# Substitutions in a minibinder against a phospholipase C/D domain protein

The target was a phospholipase C/D domain-containing protein from Bacillales.

Target sequence: MGSRIMHYCIASLLADKLKPEPRSDFLLGGIAPDIHGLMGVPKGKTHFKDLDENGKNRINLDRFLHTYETRLAEPFYLGYLCHLISDQVWLAFYLEKVAYVSREQWQADLEKSYRDFNRLNGRIIKLYELKLSPLTVPLFEIEGYDQTYLPTLIDELALDFQLDASLETEKLEFYKNHNQEITSYINQAVNSCLKILSNHVGITINQHFPSFFHSKSINSKRE

Starting binder sequence: MTKEFDDDDLFLAVRYMLEPPDSAEARGLKRSVEATMAGMSPEDREAFIEQAKQMQDQYDLEGLL

Backbone model:
């Protein structure tokens, strides 16, 4: 997945449209799956990855939806779902950038991408006017999830909001020097979340998207 | 005591695990991974798949995938 700030951004944009109550539970859910490092477990444990019969090892949205279908009206679970959807969109985006690379180049590109997330955090916060909301831990149960690490995750989000002006002007190493790649990803993730929520959760959504949410279908239909 | 496999062979398996089913990349990766596993015992194939999964998990722990 991309940076914690990108997930917080996606969750904030979705919360503006969906108006979840409480908003803070939805925002926390939107960053919660990336607790695996604090827990010392593989990402697949909190991201619902399954090895399927074709040998693919990917996020299984259907298992999450089935397991928690009676809890999806709770904003924390809805935010958690949106994080998983956003990671699926991210994987497709990332694999297009790294096609046909050696293992050595793959590793080098991962390191460059990680450094670029630090450079992008301040730009994303400013571009989308993100605010650090007070977050409290709600009552929830997700399989294999140790919520005792959530206060630490919240503290790490607060650290991500500590802006460093020198990072905001540094040249990106992996992502192109236009913000368009990252804003296009964010828009695609938001749109994919809204589509899945409309189809599977029965949430009524106003589909008037601003033009800066660069939707591919909007652009492909142009004028 | 863990069976050691070529890291480049494991990496191709990771690429296959991640790629969309219908891409030309995925078909090429599938053939390569099947060729690698063709000479393995069932036990070695199981170990190879597990180590490829562990390599994917390592990339996930680094926060990118």
């Amino acid at each position: 997945m991309g940076s914690r700030i990108m997930h917080y951004c996606i969750a904030s944009l979705l919360a503006d449209k969906l108006k979840p109550e409480p908003r803070s539970d939805f925002l926390l859910g939107g960053i919660a799956p990336d607790i695996h490092g604090l827990m010392g477990v593989p990402k697949g444990k909190t991201h619902f990855k399954d090895l399927d019969e074709n040998g693919k090892n990917r996020i299984n949205l259907d298992r999450f939806l089935h397991t928690y279908e009676t809890r999806l009206a709770e904003p924390f679970y809805l935010g958690y779902l949106c994080h998983l959807i956003s990671d699926q969109v991210w994987l497709a985006f990332y694999l297009e950038k790294v096609a046909y690379v050696s293992r050595e180049q793959w590793q080098a590109d991962l390191e460059k991408s990680y450094r670029d997330f630090n450079r992008l955090n301040g730009r994303i916060i400013k571009l989308y006017e993100l605010k650090l909301s007070p977050l409290t831990v709600p009552l929830f149960e997700i399989e294999g999830y140790d919520q005792t690490y959530l206060p630490t995750l919240i503290d790490e989000l607060a650290l991500d909001f500590q802006l460093d002006a020198s990072l905001e002007t540094e040249k990106l190493e992996f992502y192109k020097n236009h913000n368009q790649e990252i804003t296009s990803y964010i828009n695609q993730a938001v749109n994919s979340c809204l589509k899945i929520l409309s189809n599977h959760v029965g949430i009524t959504i106003n589909q008037h998207f601003p033009s800066f949410f660069h939707s591919k279908s909007i652009n492909s239909k142009r004028e | 005591m863990t069976k050691e496999f070529d890291d480049d062979d494991l990496f191709l398996a990771v690429r296959y695990m991640l790629e969309p089913p219908d891409s030309a990349e995925a078909r090429g990766l599938k053939r390569s991974v099947e060729a690698t596993m063709a000479g393995m015992s069932p036990e070695d194939r199981e170990a190879f798949i597990e180590q490829a999964k562990q390599m994917q998990d390592q990339y996930d722990l680094e926060g990118l995938l």

All structures and effects on binding were computed from a model's assessment of the interface, not measured.

## 1. Asp8 to Ser, Met17 to Val

Predicted binding was examined for Asp8 to Ser with Met17 to Val, and the result was a large loss relative to the starting design. In the binder's first helix, Asp8 had formed a salt bridge with target Arg103, while Met17 lay against target Asn57, hydrogen-bonded backbone to backbone. The mutant could not be placed reliably, and neither substitution could be singled out.

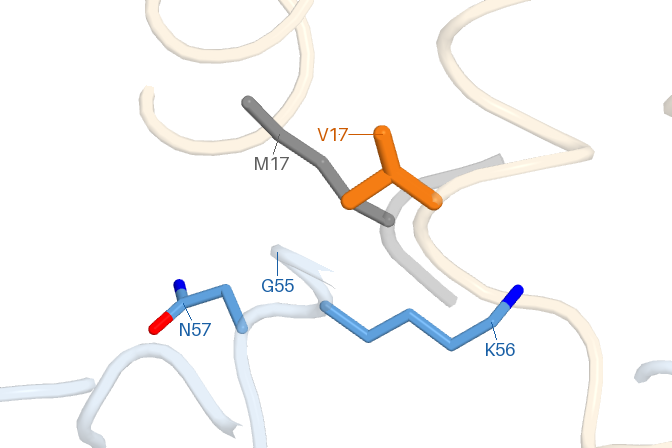
Met17 to Val near target Gly55, Lys56 and Asn57, with the old side chain gray, the new one orange and target residues blue. Each close-up shows one of several predicted models, with close polar atoms joined by dashes; the description keeps to bonds found in a majority of the models.

## 2. Phe11 to Arg, Glu25 to Val

Per the model, binding after Phe11 to Arg and Glu25 to Val moved sharply downward. Binder Phe11 had rested against target Ser102, Arg103 and Trp106, and binder Glu25 against target Tyr100. No dependable complex emerged, but a positive charge beside Arg103 was a plausible liability.

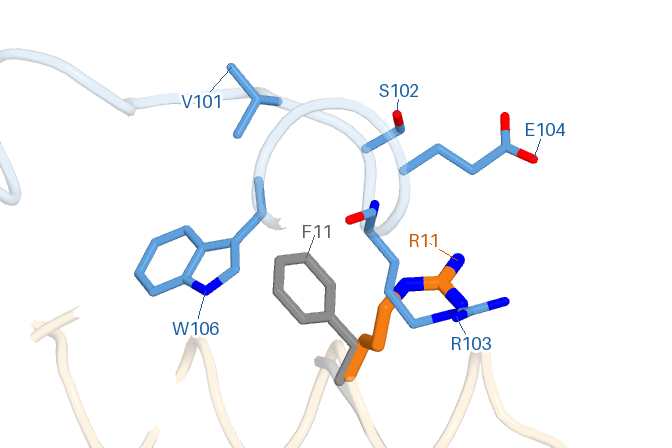
Phe11 to Arg, overlaid on the earlier pose, near target Ser102, Arg103 and Trp106.

## 3. Ala26 to Ser

Next came Ala26 to Ser, and predicted affinity improved. In the binder's second helix, alanine had only grazed target Lys56, whereas serine hydrogen-bonded to it, a likely benefit of the added hydroxyl. Binder Leu65 also gained contact with target Leu110. This mutant became the current lead.

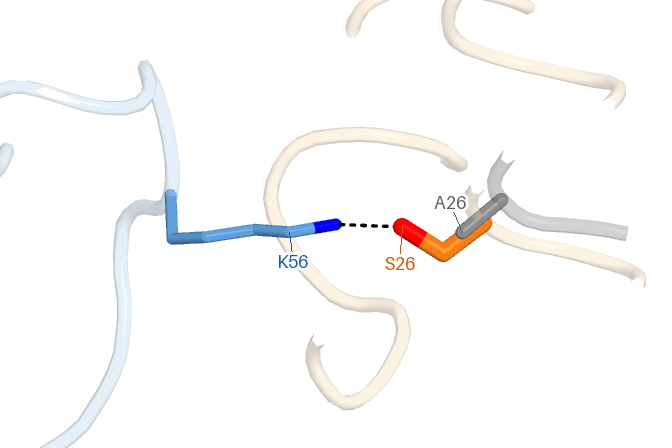
Ala26 to Ser beside target Lys56.

## 4. Leu61 to Phe

In the Leu61 to Phe mutant, modelled recognition of the target was about the same. This binder loop residue exchanged contact with target Gly40 and Val41 for contact with Gly37 and a backbone hydrogen bond to His36. The trade appeared even, and the current lead kept leucine.

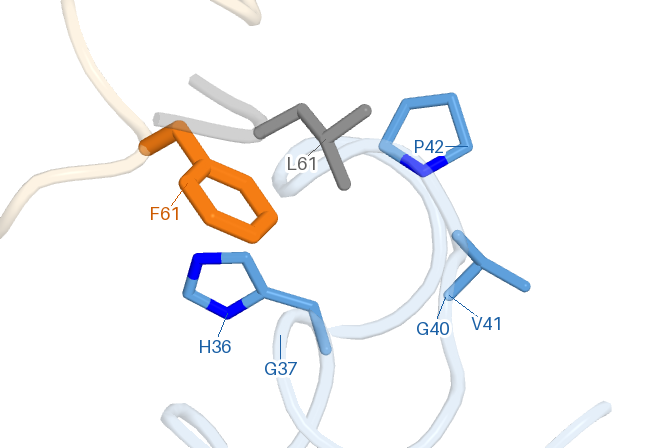
Leu61 to Phe near target His36, Gly37, Gly40 and Val41.

## 5. Gln56 to Asp, Leu61 to Phe

For Gln56 to Asp with Leu61 to Phe, the computed result was a gain in binding over the current lead. In the binder's third helix, Gln56 had hydrogen-bonded to target Asn57; aspartate kept that partner and added a salt bridge to target Lys49. The binder shifted, bringing Phe61 against target Arg103 with a backbone hydrogen bond to Trp106.

Since Phe61 alone had been neutral, Asp56 probably mattered, by itself or in combination with the ring. Both substitutions were carried forward.

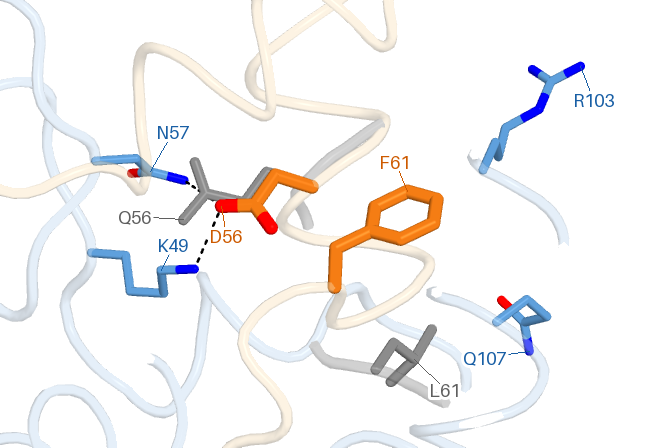
Gln56 to Asp and Leu61 to Phe near target Lys49, Asn57 and Arg103, with the old binder overlaid on the new pose.

## 6. Phe11 to Lys, Glu19 to Arg

After Phe11 to Lys and Glu19 to Arg, modelled binding fell far below the current lead. Binder Glu19 had hydrogen-bonded to target Tyr100 and, through its backbone, to Lys56 and Arg58. The mutant's placement was uncertain, but both substitutions added positive charge at positions that had faced basic target residues, suggesting repulsion.

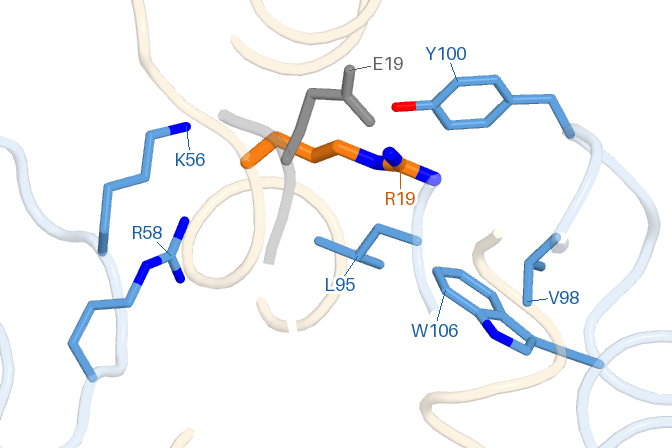
Glu19 to Arg, overlaid on the earlier pose, near target Lys56, Arg58 and Tyr100.

## 7. Phe11 to Leu, Pro21 to Ala, Leu64 to Ser

This mutant combined Phe11 to Leu, Pro21 to Ala and Leu64 to Ser. Predicted affinity was roughly maintained. Binder Leu11 retained only target Arg103 from the ring's former partners, and position 21 remained peripheral. Binder Ser64 hydrogen-bonded to target Lys43 and Met1, while binder Glu62 gained a salt bridge to Lys43. Gains may have offset losses, and none of the substitutions was kept.

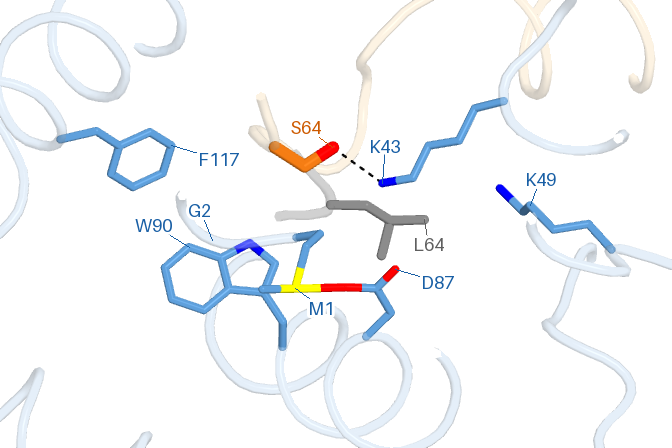
Leu64 to Ser near target Met1, Lys43 and Asp87.

## 8. Met17 to Gln, Asp56 to Lys, Gly63 to Tyr

With Met17 to Gln, Asp56 to Lys and Gly63 to Tyr, predicted recognition was much poorer. Binder Met17 had touched target Leu51 and Asn57, binder Asp56 had paired with target Lys49, and the binder's Gly63 backbone had hydrogen-bonded to target Trp90. Added polarity, reversed charge or extra bulk could each have hurt, but no trustworthy structure distinguished them.

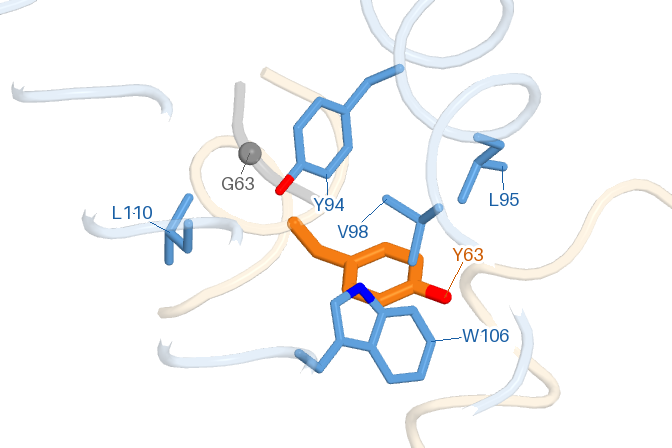
Gly63 to Tyr, overlaid on the earlier pose, near target Tyr94, Trp106 and Leu110.

## 9. Phe61 to Met

Binding was computed for Phe61 to Met, and the result was near parity with the current lead. Methionine kept the backbone hydrogen bond to target Trp106 and leaned on that residue instead of Arg103. An aromatic ring therefore seemed dispensable here, although Phe61 stayed.

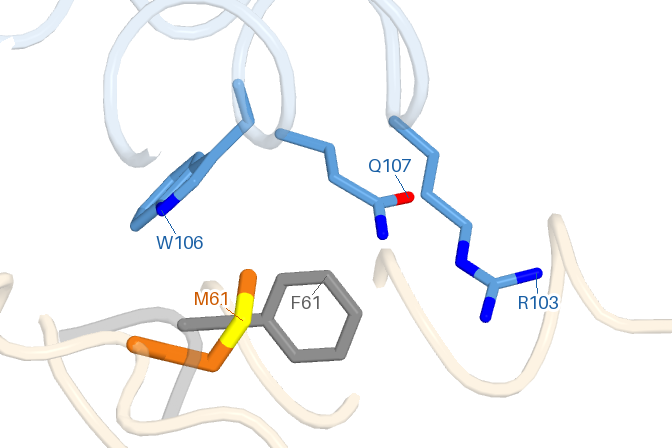
Phe61 to Met near target Arg103, Trp106 and Gln107.

## 10. Ala24 to Tyr, Lys53 to Leu, Leu64 to Ser

According to the model, Ala24 to Tyr, Lys53 to Leu and Leu64 to Ser moved binding upward. Binder position 24 made no consistent contact before or after. Binder Leu53 lost lysine's hydrogen bond to the target Lys49 backbone but stayed against Leu51 and Asn57, where a nonpolar side chain plausibly suited Leu51.

Binder Leu64 had lain against target Lys43 and Asp87; the smaller, polar serine hydrogen-bonded to Lys43. No substitution was isolated, and all three entered the current lead.

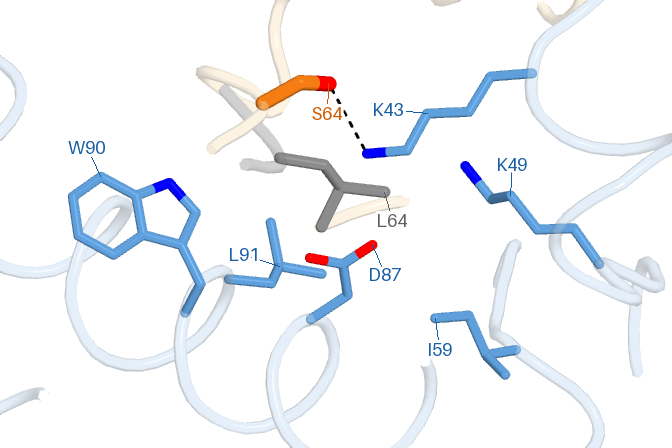
Leu64 to Ser near target Lys43, Asp87 and Trp90.

## 11. Glu62 to Gly

The substitution was Glu62 to Gly, and predicted affinity worsened. In the binder's terminal loop, glutamate had formed a salt bridge with target Lys49 and touched Leu91. Glycine merely brushed target Trp90 and Tyr94. Losing the charge pair, and perhaps loosening the loop, offered a likely explanation.

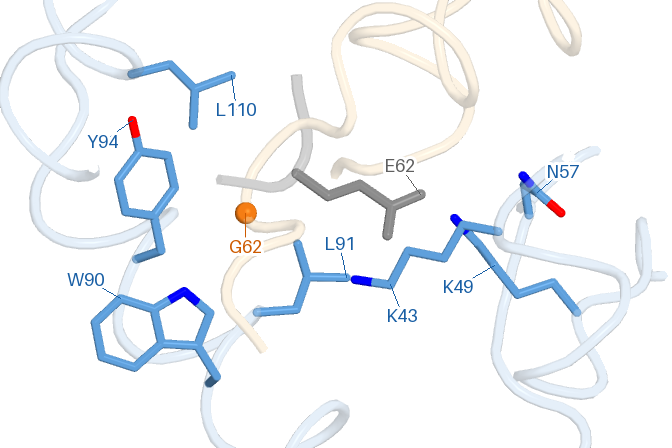
Glu62 to Gly near target Lys49, Trp90, Leu91 and Tyr94.

## 12. Arg15 to Val, Glu19 to Pro, Asp57 to Ser

In the mutant carrying Arg15 to Val, Glu19 to Pro and Asp57 to Ser, computed recognition was far poorer. Binder Arg15 had contacted target Trp106, and binder Asp57 had engaged target Pro42 and Lys43. Proline restricts the backbone and might have disturbed position 19's hydrogen bonds to target Lys56 and Arg58. Without a reliable placement, the cause remained open.

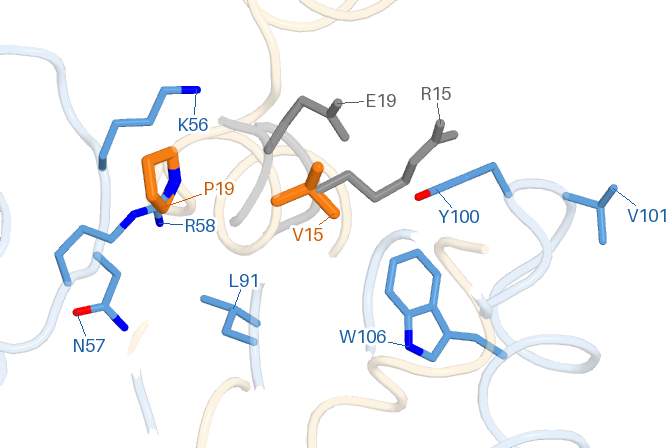
Glu19 to Pro and Arg15 to Val, overlaid on the earlier pose, near target Lys56, Arg58 and Trp106.

## 13. Gly63 to Leu

When binding was modelled for Gly63 to Leu, the result was a large loss against the current lead. Leucine reached target Leu110, Tyr114 and Phe117, but the backbone hydrogen bond to Trp90 disappeared. Binder Asp60 also lost target Tyr114, and binder Leu65 lost target Phe117. The added bulk apparently displaced more useful contacts.

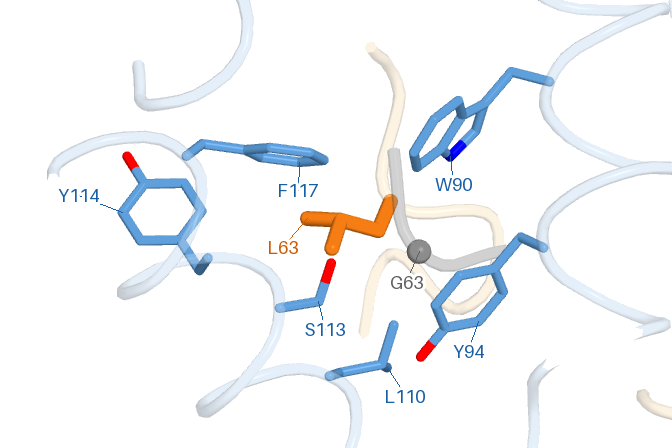
Gly63 to Leu near target Trp90, Leu110, Tyr114 and Phe117.

## 14. Phe61 to Leu, Ser64 to Asp

Predicted binding after Phe61 to Leu and Ser64 to Asp dropped steeply. The binder repositioned, and Leu61 found no lasting replacement for target Arg103 and Trp106. Binder Asp64 gave up serine's hydrogen bond to target Lys43 and sat near target Asp34. Repulsion between these acids probably contributed, though it was not tested separately.

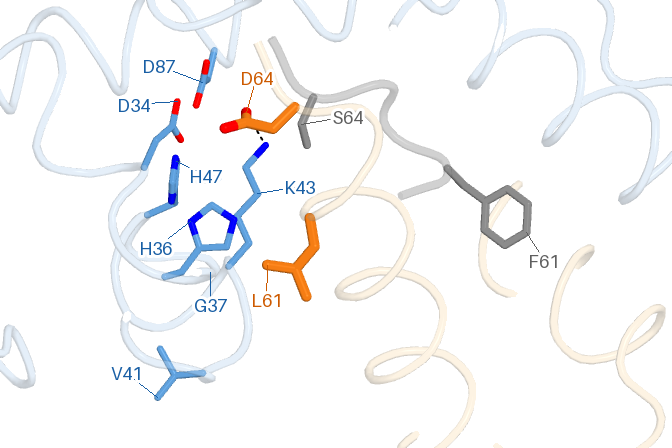
Ser64 to Asp and Phe61 to Leu, with target Asp34, His36 and Lys43.

## 15. Glu62 to Met

Glu62 to Met followed, and expected affinity worsened greatly. Methionine held no steady contact where glutamate had engaged target Lys49 and Leu91. Binder Asp60 and Gly63 also lost their hydrogen bonds to target Tyr114 and Trp90. Together with the glycine mutant, this suggested that the charge helped anchor the loop and that length alone was insufficient.

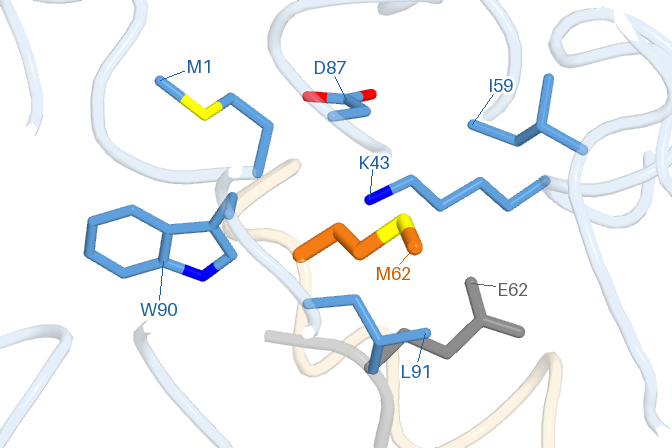
Glu62 to Met with target Lys43, Trp90 and Leu91, the old binder overlaid on the new pose.

## 16. Tyr59 to Phe, Leu65 to Tyr

With Tyr59 to Phe and Leu65 to Tyr, predicted recognition was poorer than in the current lead. Binder Phe59 made fuller contact with target Trp106, Gln107 and Leu110. However, binder Leu65 had nestled among target Ser3, Met6, His7, Trp90, Phe117 and Tyr185, whereas tyrosine lay against Tyr114 instead. The larger, more polar ring may have fitted that pocket poorly.

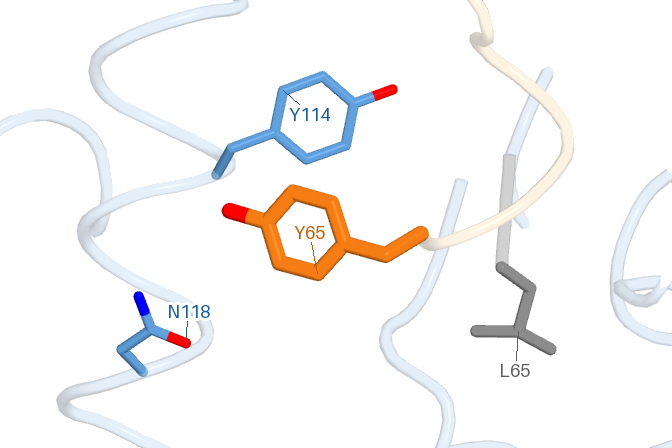
Leu65 to Tyr near target Tyr114 and Asn118, with the old binder overlaid on the new pose.

## What the predictions favored

The best design was mutant 10, predicted to bind far better than the start. It carried Ala24 to Tyr, Ala26 to Ser, Lys53 to Leu, Gln56 to Asp, Leu61 to Phe and Leu64 to Ser.

Final binder sequence: MTKEFDDDDLFLAVRYMLEPPDSYESRGLKRSVEATMAGMSPEDREAFIEQALQMDDQYDFEGSL

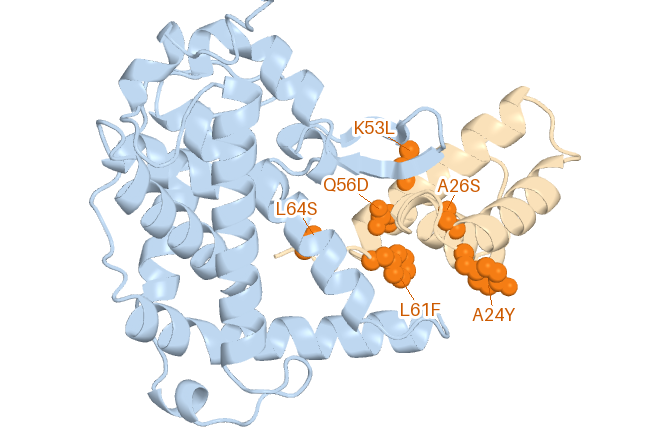
The final complex, with the target pale blue, the binder pale orange and side chains that differ from the start as orange spheres.

The predictions favored acids at binder positions 56 and 62 facing target Lys49, and a small hydroxyl at 26 facing target Lys56. Binder residues 16 to 19 supplied backbone hydrogen bonds along the target strand from Lys56 to Arg58. Hydrophobic side chains at binder positions 11 and 61 suited target Arg103 and Trp106. The binder's tail fared best with glycine at 63 and leucine at 65, while Leu53 and Ser64 were supported only as part of a combination.

The predictions argued against removing the charge at binder position 62 or adding bulk at 63, even when that created new contacts. Less certainly, because they came with other substitutions, the choices to avoid included positive charge at 11, 19 or 56, proline at 19, an acid at 64 and tyrosine at 65.